User: The target is ribosome-binding factor A from bacteria: METTRQNKISRLIQKELSEIFLLQTKAMNGVLVSVSAVRISPDMSIARVYLSVFPSEKSQEIVKNINDNMKSIRFELGTRVRHQLRIIPELKFFVDDSLDYVERIDELLKK

The starting nanobody, numbered sequentially: EVQLVESGGGVVQPGGSLRLSCAASGFTLVAYVMYWYRQAAGIERELIASISILLPPSYVDSVKGRFTISRDNSENTMYLQMNSLRAEDTGLYYCARASEDRRVVDPYDPSSMAYWGQGTLVTVSS

In silico complex, binder last:
Amino acid sequence: METTRQNKISRLIQKELSEIFLLQTKAMNGVLVSVSAVRISPDMSIARVYLSVFPSEKSQEIVKNINDNMKSIRFELGTRVRHQLRIIPELKFFVDDSLDYVERIDELLKK
Amino acid sequence: EVQLVESGGGVVQPGGSLRLSCAASGFTLVAYVMYWYRQAAGIERELIASISILLPPSYVDSVKGRFTISRDNSENTMYLQMNSLRAEDTGLYYCARASEDRRVVDPYDPSSMAYWGQGTLVTVSS
């Protein structure tokens, strides 16, 4: 079992990043970005953030641009959580494409 | 309170350059999609550029390759670098942000924006 502190930090980061991305997606036609999971390294220096993107054909472009803006996103995250975390981990963003696999498998199994 | 203040406008010859600034207060600029609009005399405001953390900067065709949108998060300020200016670029330039209450924003409809600066005038003439 991961530590209680790691789990609390992961949930906090997921919540706050979800709110940050929601503000951005409100201004975008037909684009959705959600945070599927956050995994914190044991030393809490890095947070790996997995993103679900709709439509999926935009996912690589969007996740690349989010990574290019990591420092800006980390800055905004820090302003939101500075009273709860002394050190904000470095962020790395990844496409979570597990939904695409589930939809493909569902199509193959519909018979 | 949300405020936007544009600056950097002026008179410039065709082919010249200007850099516009949009200083934001009352909110963190990086948290929102931000826009530049312009308004020539007798015409409705038109979208010219946008910047976000999700997508690369976007530009209308008439300014692509000549204008560059950017931001400085430590100064809470957005910029528009305008190169190779033409007479048709003359107009009042505004930065804008949508209301938090809107579910869907259509940036091609200026009525989607809730917050505007007062604008900075750009005149391209010899």
């Amino acid at each position: 079992m991961e530590t209680t502190r790691q789990n609390k930090i992961s949930r906090l980061i997921q919540k706050e990043l979800s709110e940050i991305f929601l503000l951005q997606t409100k201004a975008m036609n037909g684009v959705l970005v959600s945070v599927s999971a956050v995994r914190i390294s044991p030393d809490m220096s890095i947070a790996r953030v997995y993103l679900s993107v709709f439509p999926s054909e935009k996912s690589q472009e969007i996740v690349k641009n989010i990574n290019d803006n990591m420092k800006s996103i980390r800055f905004e995250l820090g302003t939101r959580v500075r009273h709860q975390l002394r050190i904000i981990p470095e962020l790395k963003f990844f496409v979570d494409d597990s939904l695409d696999y589930v939809e493909r498998i569902d199509e193959l199994l519909k018979k | 309170e949300v405020q936007l203040v544009e600056s950097g406008g002026g008179v410039v010859q065709p082919g010249g350059s200007l850099r516009l600034s949009c200083a934001a207060s009352g909110f963190t600029l990086v948290a929102y999609v931000m826009y530049w609009y312009r308004q020539a005399a007798g015409i409705e405001r038109e979208l010219i550029a946008s910047i976000s953390i999700l997508l690369p900067p976007s530009y209308v065709d008439s300014v692509k390759g000549r204008f560059t949108i950017s931001r400085d998060n430590s100064e809470n300020t957005m910029y528009l670098q305008m190169n190779s200016l033409r007479a048709e670029d003359t107009g009042l330039y505004y930065c804008a942000r949508a209301s938090e209450d809107r579910r869907v924003v259509d940036p091609y409809d200026p009525s989607s924006m809730a917050y505007w600066g007062q604008g900075t005038l750009v005149t391209v003439s010899s």

Model: All structures and binding changes here are computed predictions, not measurements.

User: The first candidate changes binder V to Y at position 33, in CDR1, where valine rests against target Q24 and A27. What do you expect this to do to binding?

Model: Probably weaken it. Tyrosine touches target A27 and M28 instead, and binder L54 loses the target's V33. The ring may be too bulky to sit where valine does.

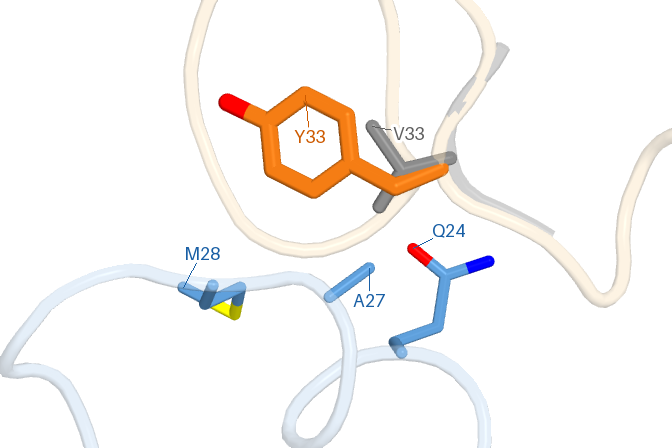
V to Y at position 33 near Q24, A27 and M28, with the old side chain gray, the new one orange and target residues blue. Here and below, any dashes link polar atoms that lie close in one sampled model; the description keeps to bonds found in a majority of the models.

User: What is your verdict on T to V at position 28, which touches target E76, plus V to L at position 33, beside target Q24 and A27?

Model: A predicted hindrance. Binder V28 adds target F75, while L33 trades target Q24 for M28. That shift resembles tyrosine's and may contribute, though either mutation could be responsible.

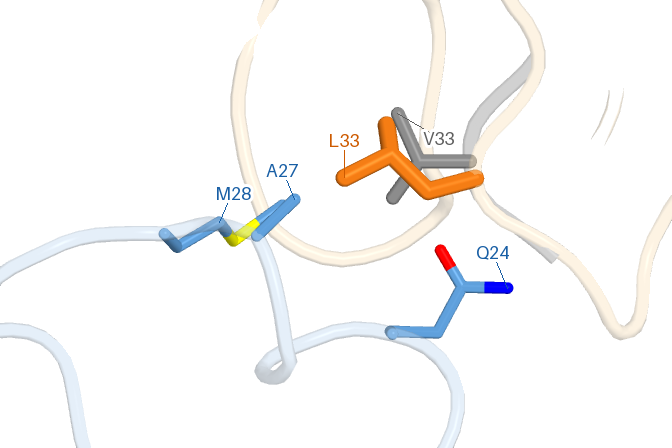
V to L at position 33, with target Q24, A27 and M28.

User: Any penalty from A to N at position 31 with E to D at position 100? The originals make backbone hydrogen bonds to target Q24 and K26, respectively.

Model: Yes, a predicted penalty. Those bonds persist, and binder N31 touches target L23 and hydrogen-bonds to E76. However, binder T28 loses target E76 and binder V33 loses target Q24, so the new contacts may come at their neighbors' expense.

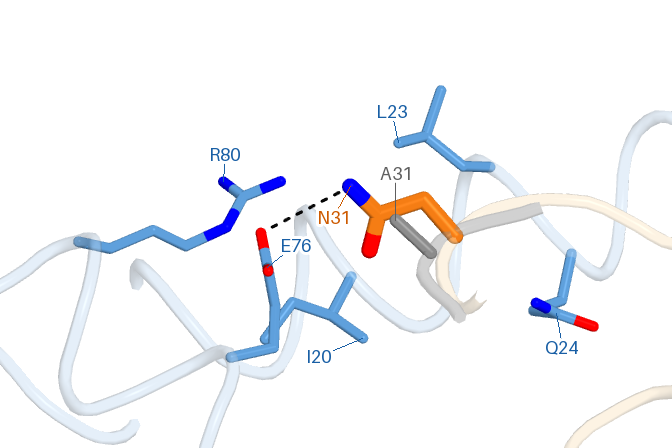
A to N at position 31, with target I20, L23, Q24, E76 and R80.

User: What happens with P to R at position 56 and E to W at position 100? The proline touches target E61, and the glutamate's backbone bonds to target K26.

Model: Predicted binding goes down. Arginine lands near target K64, while tryptophan lies against target L23 and K26 without the backbone bond. Repulsion between positive charges and the missing bond could both contribute.

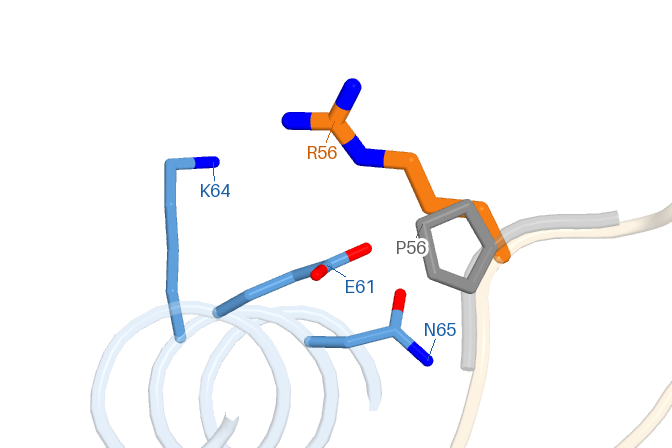
P to R at position 56, with target E61, K64 and N65.

User: Does V to T at position 105, a CDR3 residue touching target A27, make the binder stickier?

Model: No, about equally sticky in the model. Threonine keeps that contact, probably because its branched shape resembles valine's.

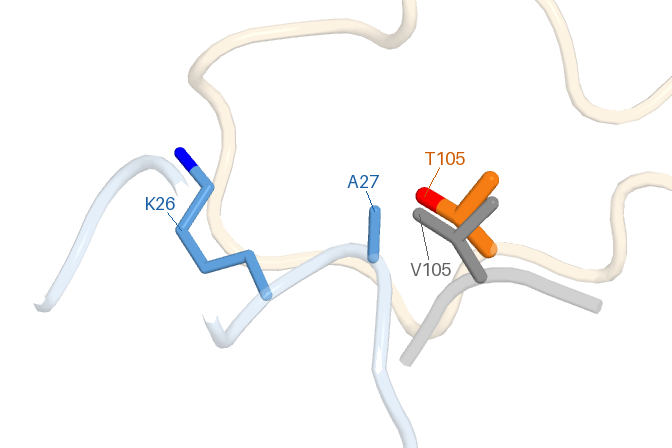
V to T at position 105, with target K26 and A27.

User: What do you expect from V to L at position 33 alone, replacing the valine against target Q24 and A27?

Model: Weaker predicted binding, so the starting nanobody remains the current lead. Leucine again exchanges target Q24 for M28, suggesting that the shorter valine fits these surroundings better.

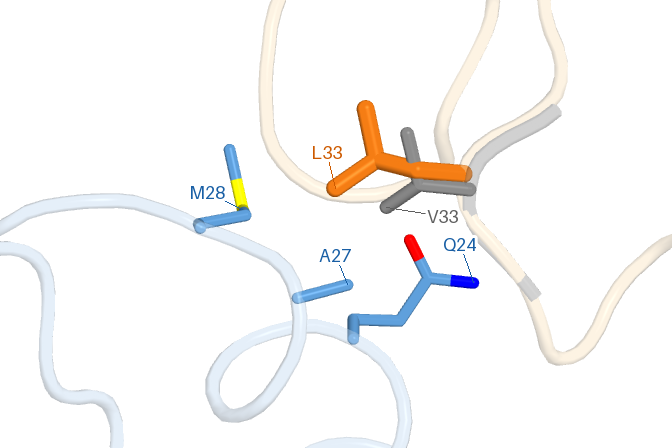
V to L at position 33, with target Q24, A27 and M28.

User: Your verdict on I to L at position 53, in CDR2? Isoleucine touches target F21, Q24, N69 and I73, with backbone bonds to Q24 and N65.

Model: A predicted help, and this becomes the current lead. Leucine meets target Q24, S72 and I73, with backbone bonds to Q24 and N69. Its different branching may seat the loop better against the target's helices, even though some neighboring contacts disappear.

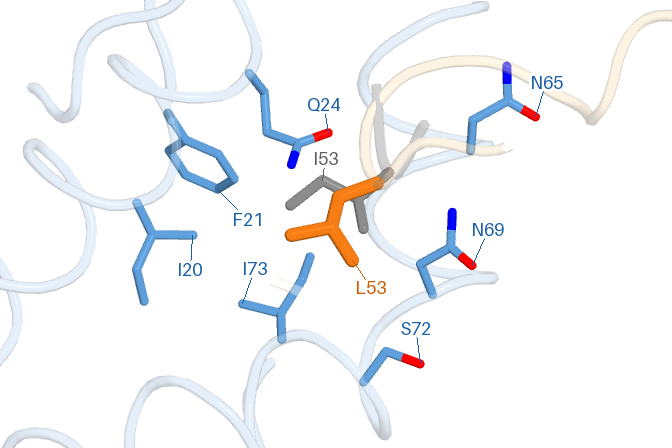
I to L at position 53, with target F21, Q24, N65, N69, S72 and I73.

User: Any penalty from R to K at position 103, which only grazes target K26?

Model: None predicted, and no bonus either, so arginine stays. Lysine is just as peripheral and keeps the charge, which probably explains the tie.

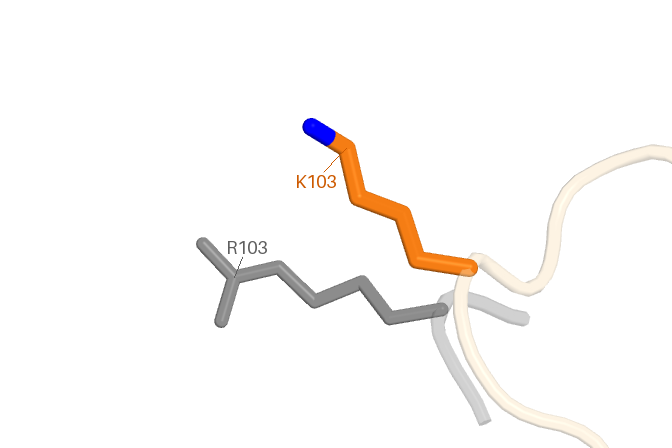
R to K at position 103, with no target residue close enough to draw.

User: What happens with S to N at position 52 and L to I at position 54? Serine skims target Q24, M28 and N69; leucine sits against target F21, Q24, M28 and I66.

Model: Predicted binding goes up, and both mutations join the current lead. Binder N52 settles against target M28 as binder L55 leaves it. Isoleucine keeps leucine's partners and reaches the target's V33. A closer fit to this largely hydrophobic patch is plausible, but neither mutation earns separate credit.

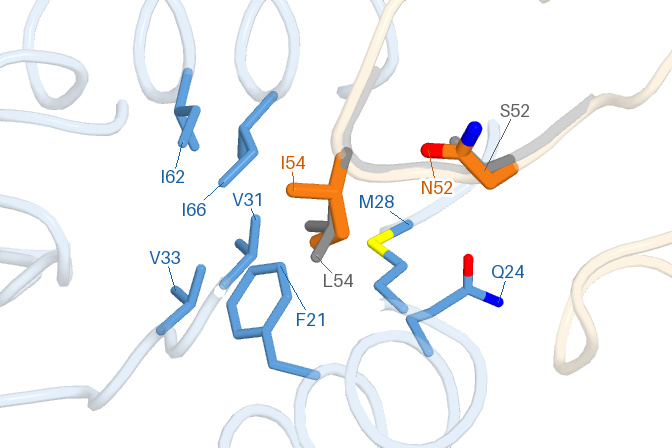
S to N at position 52 and L to I at position 54, with target F21, Q24, M28, V33 and I66.

User: Does A to I at position 31 with V to A at position 105 make it stickier? Binder A31 touches target E76 and bonds to Q24; binder V105 touches target A27.

Model: No, less sticky in the model. Isoleucine adds target I20 and L23, but alanine gives up target A27, and binder L53 loses its bond to target N69. Those losses may outweigh the added hydrophobic contact.

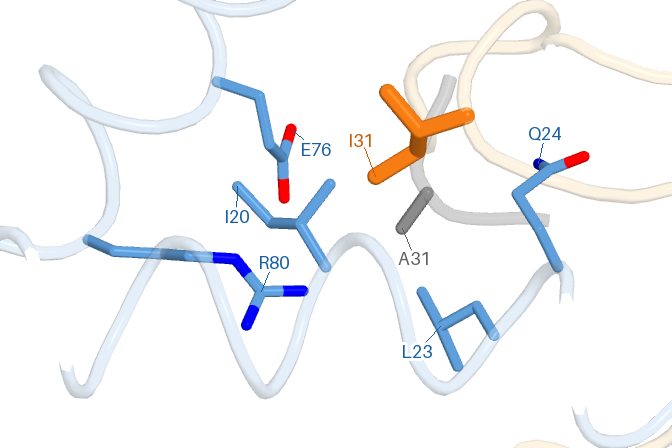
A to I at position 31, with target I20, L23, Q24, E76 and R80.

User: What do you expect from T to S at position 28, which rests on target E76, plus R to I at position 103, hardly touching target K26?

Model: Stronger predicted binding, so both enter the current lead. Serine hydrogen-bonds to target E76, while isoleucine remains peripheral. The new bond could help, as could removing a positive charge near target K26.

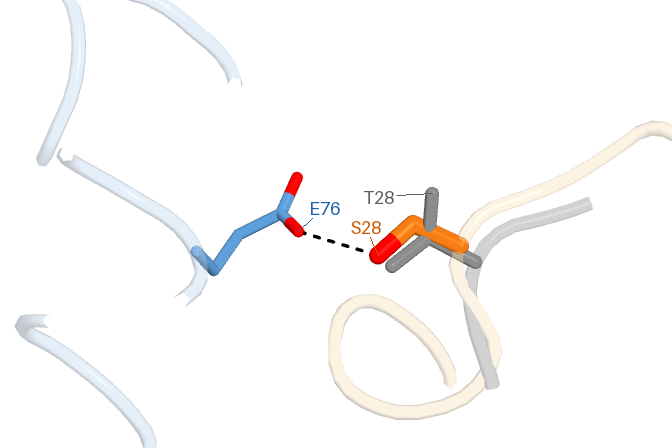
T to S at position 28, with target E76.

User: Your verdict on A to H at position 31 with L to S at position 55? Alanine contacts target Q24 and E76; leucine only brushes target M28, I62 and N65.

Model: A large predicted hindrance. Histidine adds target I20, L23 and a hydrogen bond to R80, while serine makes little contact. Binder V33, N52 and L53 lose packing against target A27, M28 and N69, respectively, suggesting that the pair unsettles both loops.

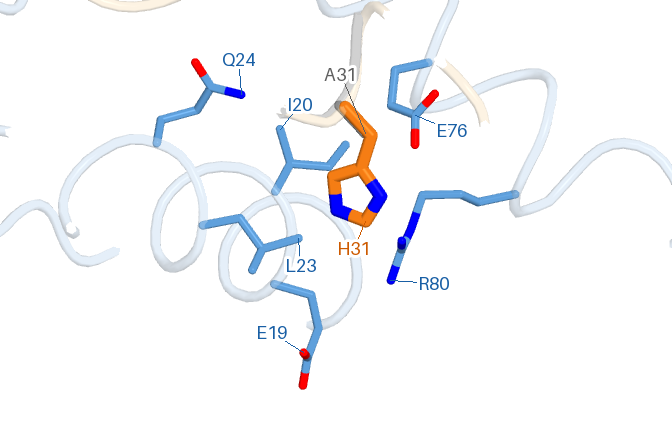
A to H at position 31, with target I20, L23, Q24, E76 and R80.

User: Any penalty from R to P at position 102, which scarcely reaches target K26?

Model: Neither penalty nor bonus is predicted, and the current lead stands. Proline has no lasting target contact, so this side chain seems dispensable. Hydrogen bonds appear elsewhere without evident benefit.

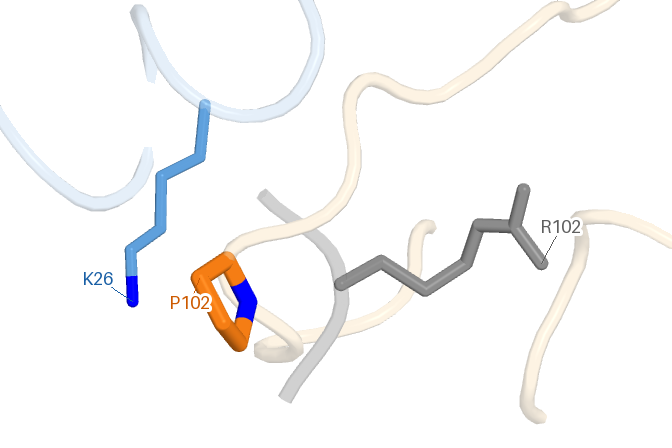
R to P at position 102 near target K26, with the old binder laid onto the new pose.

User: What happens with V to L at position 33 and N to Y at position 52? Valine touches target Q24 and A27, and asparagine touches target M28.

Model: Predicted binding stays put, and neither is kept. Leucine now retains target Q24 and A27 and adds K26, while tyrosine meets target A27. The changed surroundings may accommodate leucine, or tyrosine may offset its cost.

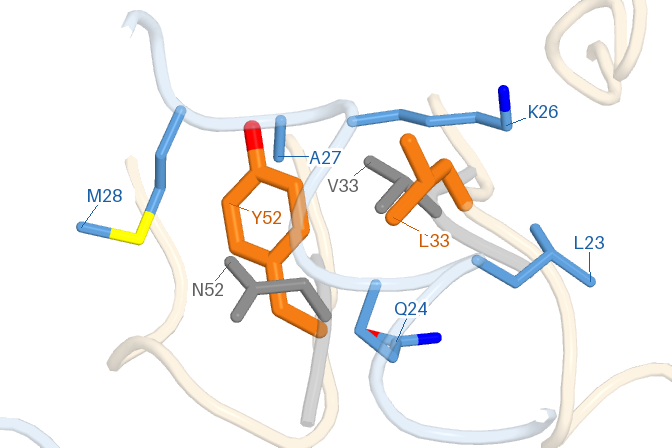
V to L at position 33 and N to Y at position 52, with target Q24, K26, A27 and M28.

User: Does V to K at position 30, which lies against target S72 and E76, make it stickier?

Model: No, far less sticky in the model. Lysine keeps target S72 and gains a backbone bond to Q24, but loses E76 rather than forming a salt bridge. A long, charged side chain may fit poorly, though the contacts don't explain so large a drop.

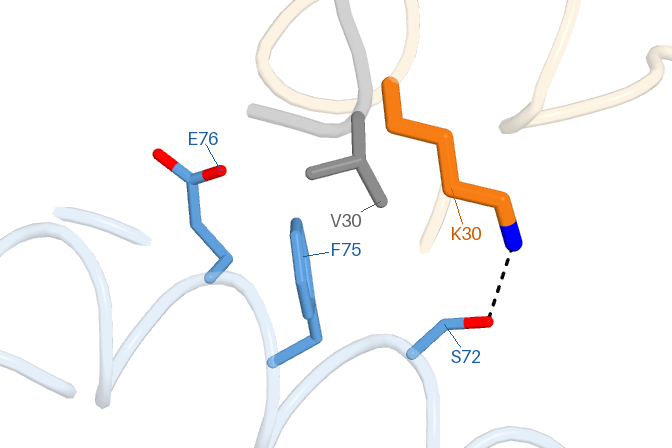
V to K at position 30, with target S72, F75 and E76.

User: What do you expect from Y to S at position 32, which leans on target L23, plus E to S at position 100, backbone-bonded to target K26?

Model: Weaker predicted binding. Binder S100 keeps the bond, but S32 loses target L23. Removing the aromatic ring is a plausible cause, although it is not tested alone.

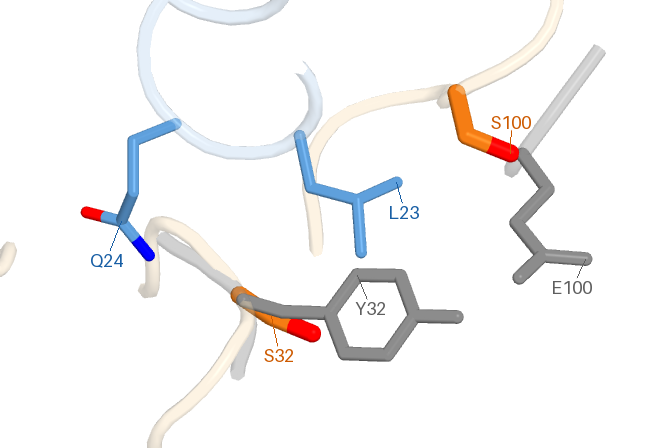
Y to S at position 32 and E to S at position 100, with target L23 and Q24.

User: Your verdict on I to P at position 54, nestled against target F21, Q24, M28 and I66?

Model: A large predicted hindrance. Proline loses target F21, and new backbone bonds from the loop to target N65 don't compensate. Its short, rigid ring probably covers the hydrophobic patch poorly and may reshape the loop.

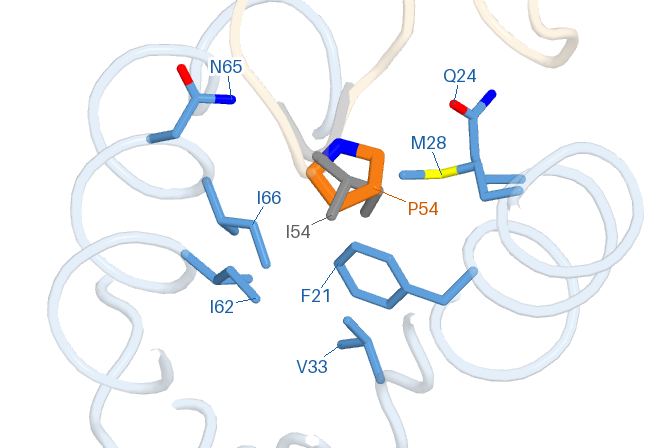
I to P at position 54, with target F21, Q24, M28, N65 and I66.

User: Any penalty from L to I at position 53 with I to L at position 54? Leucine contacts target Q24, N69, S72 and I73; isoleucine contacts target F21, Q24, M28 and I66.

Model: Yes, a large predicted penalty for restoring these starting residues. Binder I53 gains target F21 but stops packing against N69 and S72, while binder L54 keeps the existing partners and adds the target's V33. These side chains are isomers, so shape probably makes the difference.

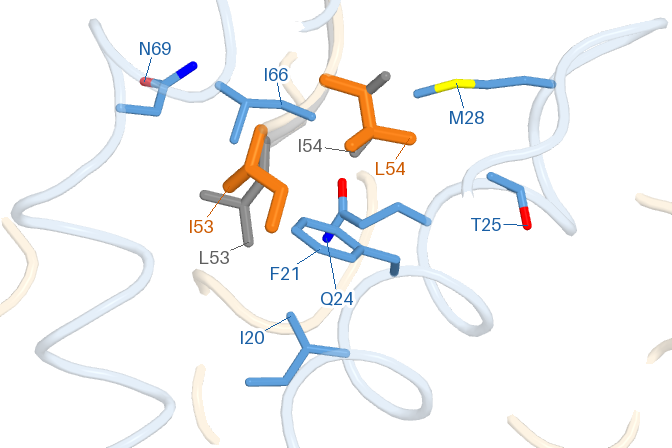
L to I at position 53 and I to L at position 54, with target F21, Q24, M28, I66 and N69.

User: Which design comes out best?

Model: The current lead, predicted to bind far better than the start, with a confidently modelled interface: EVQLVESGGGVVQPGGSLRLSCAASGFSLVAYVMYWYRQAAGIERELIASINLILPPSYVDSVKGRFTISRDNSENTMYLQMNSLRAEDTGLYYCARASEDRIVVDPYDPSSMAYWGQGTLVTVSS

It carries T to S at position 28, S to N at position 52, I to L at position 53, L to I at position 54 and R to I at position 103.

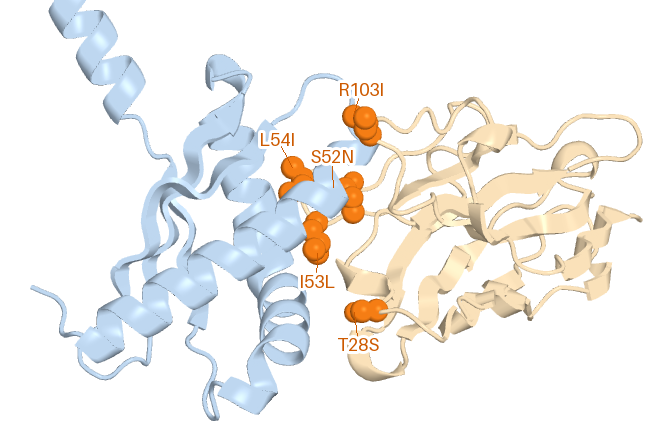
The final complex, with the target pale blue, the binder pale orange and side chains that differ from the start as orange spheres.

User: What does this target want from a binder?

Model: The predictions favor precisely shaped hydrophobic side chains in CDR2: leucine at 53 against target Q24, N69, S72 and I73, and isoleucine at 54 against target F21, M28 and I66, accompanied by asparagine at 52.

In CDR1, they favor a small hydrogen-bond donor at 28 for target E76, compact residues at 30, 31 and 33, and tyrosine at 32 against target L23. Several of these preferences rest on paired mutations. CDR3 supplies a backbone bond from 100 to target K26 and valine or threonine at 105 against target A27, while 102 and 103 tolerate change.

They argue against lysine at 30 and proline at 54 and, less certainly, against extra bulk at 31 or 33 and positive charge at 56 near target K64. Added contacts often bring no predicted gain when neighboring residues lose theirs.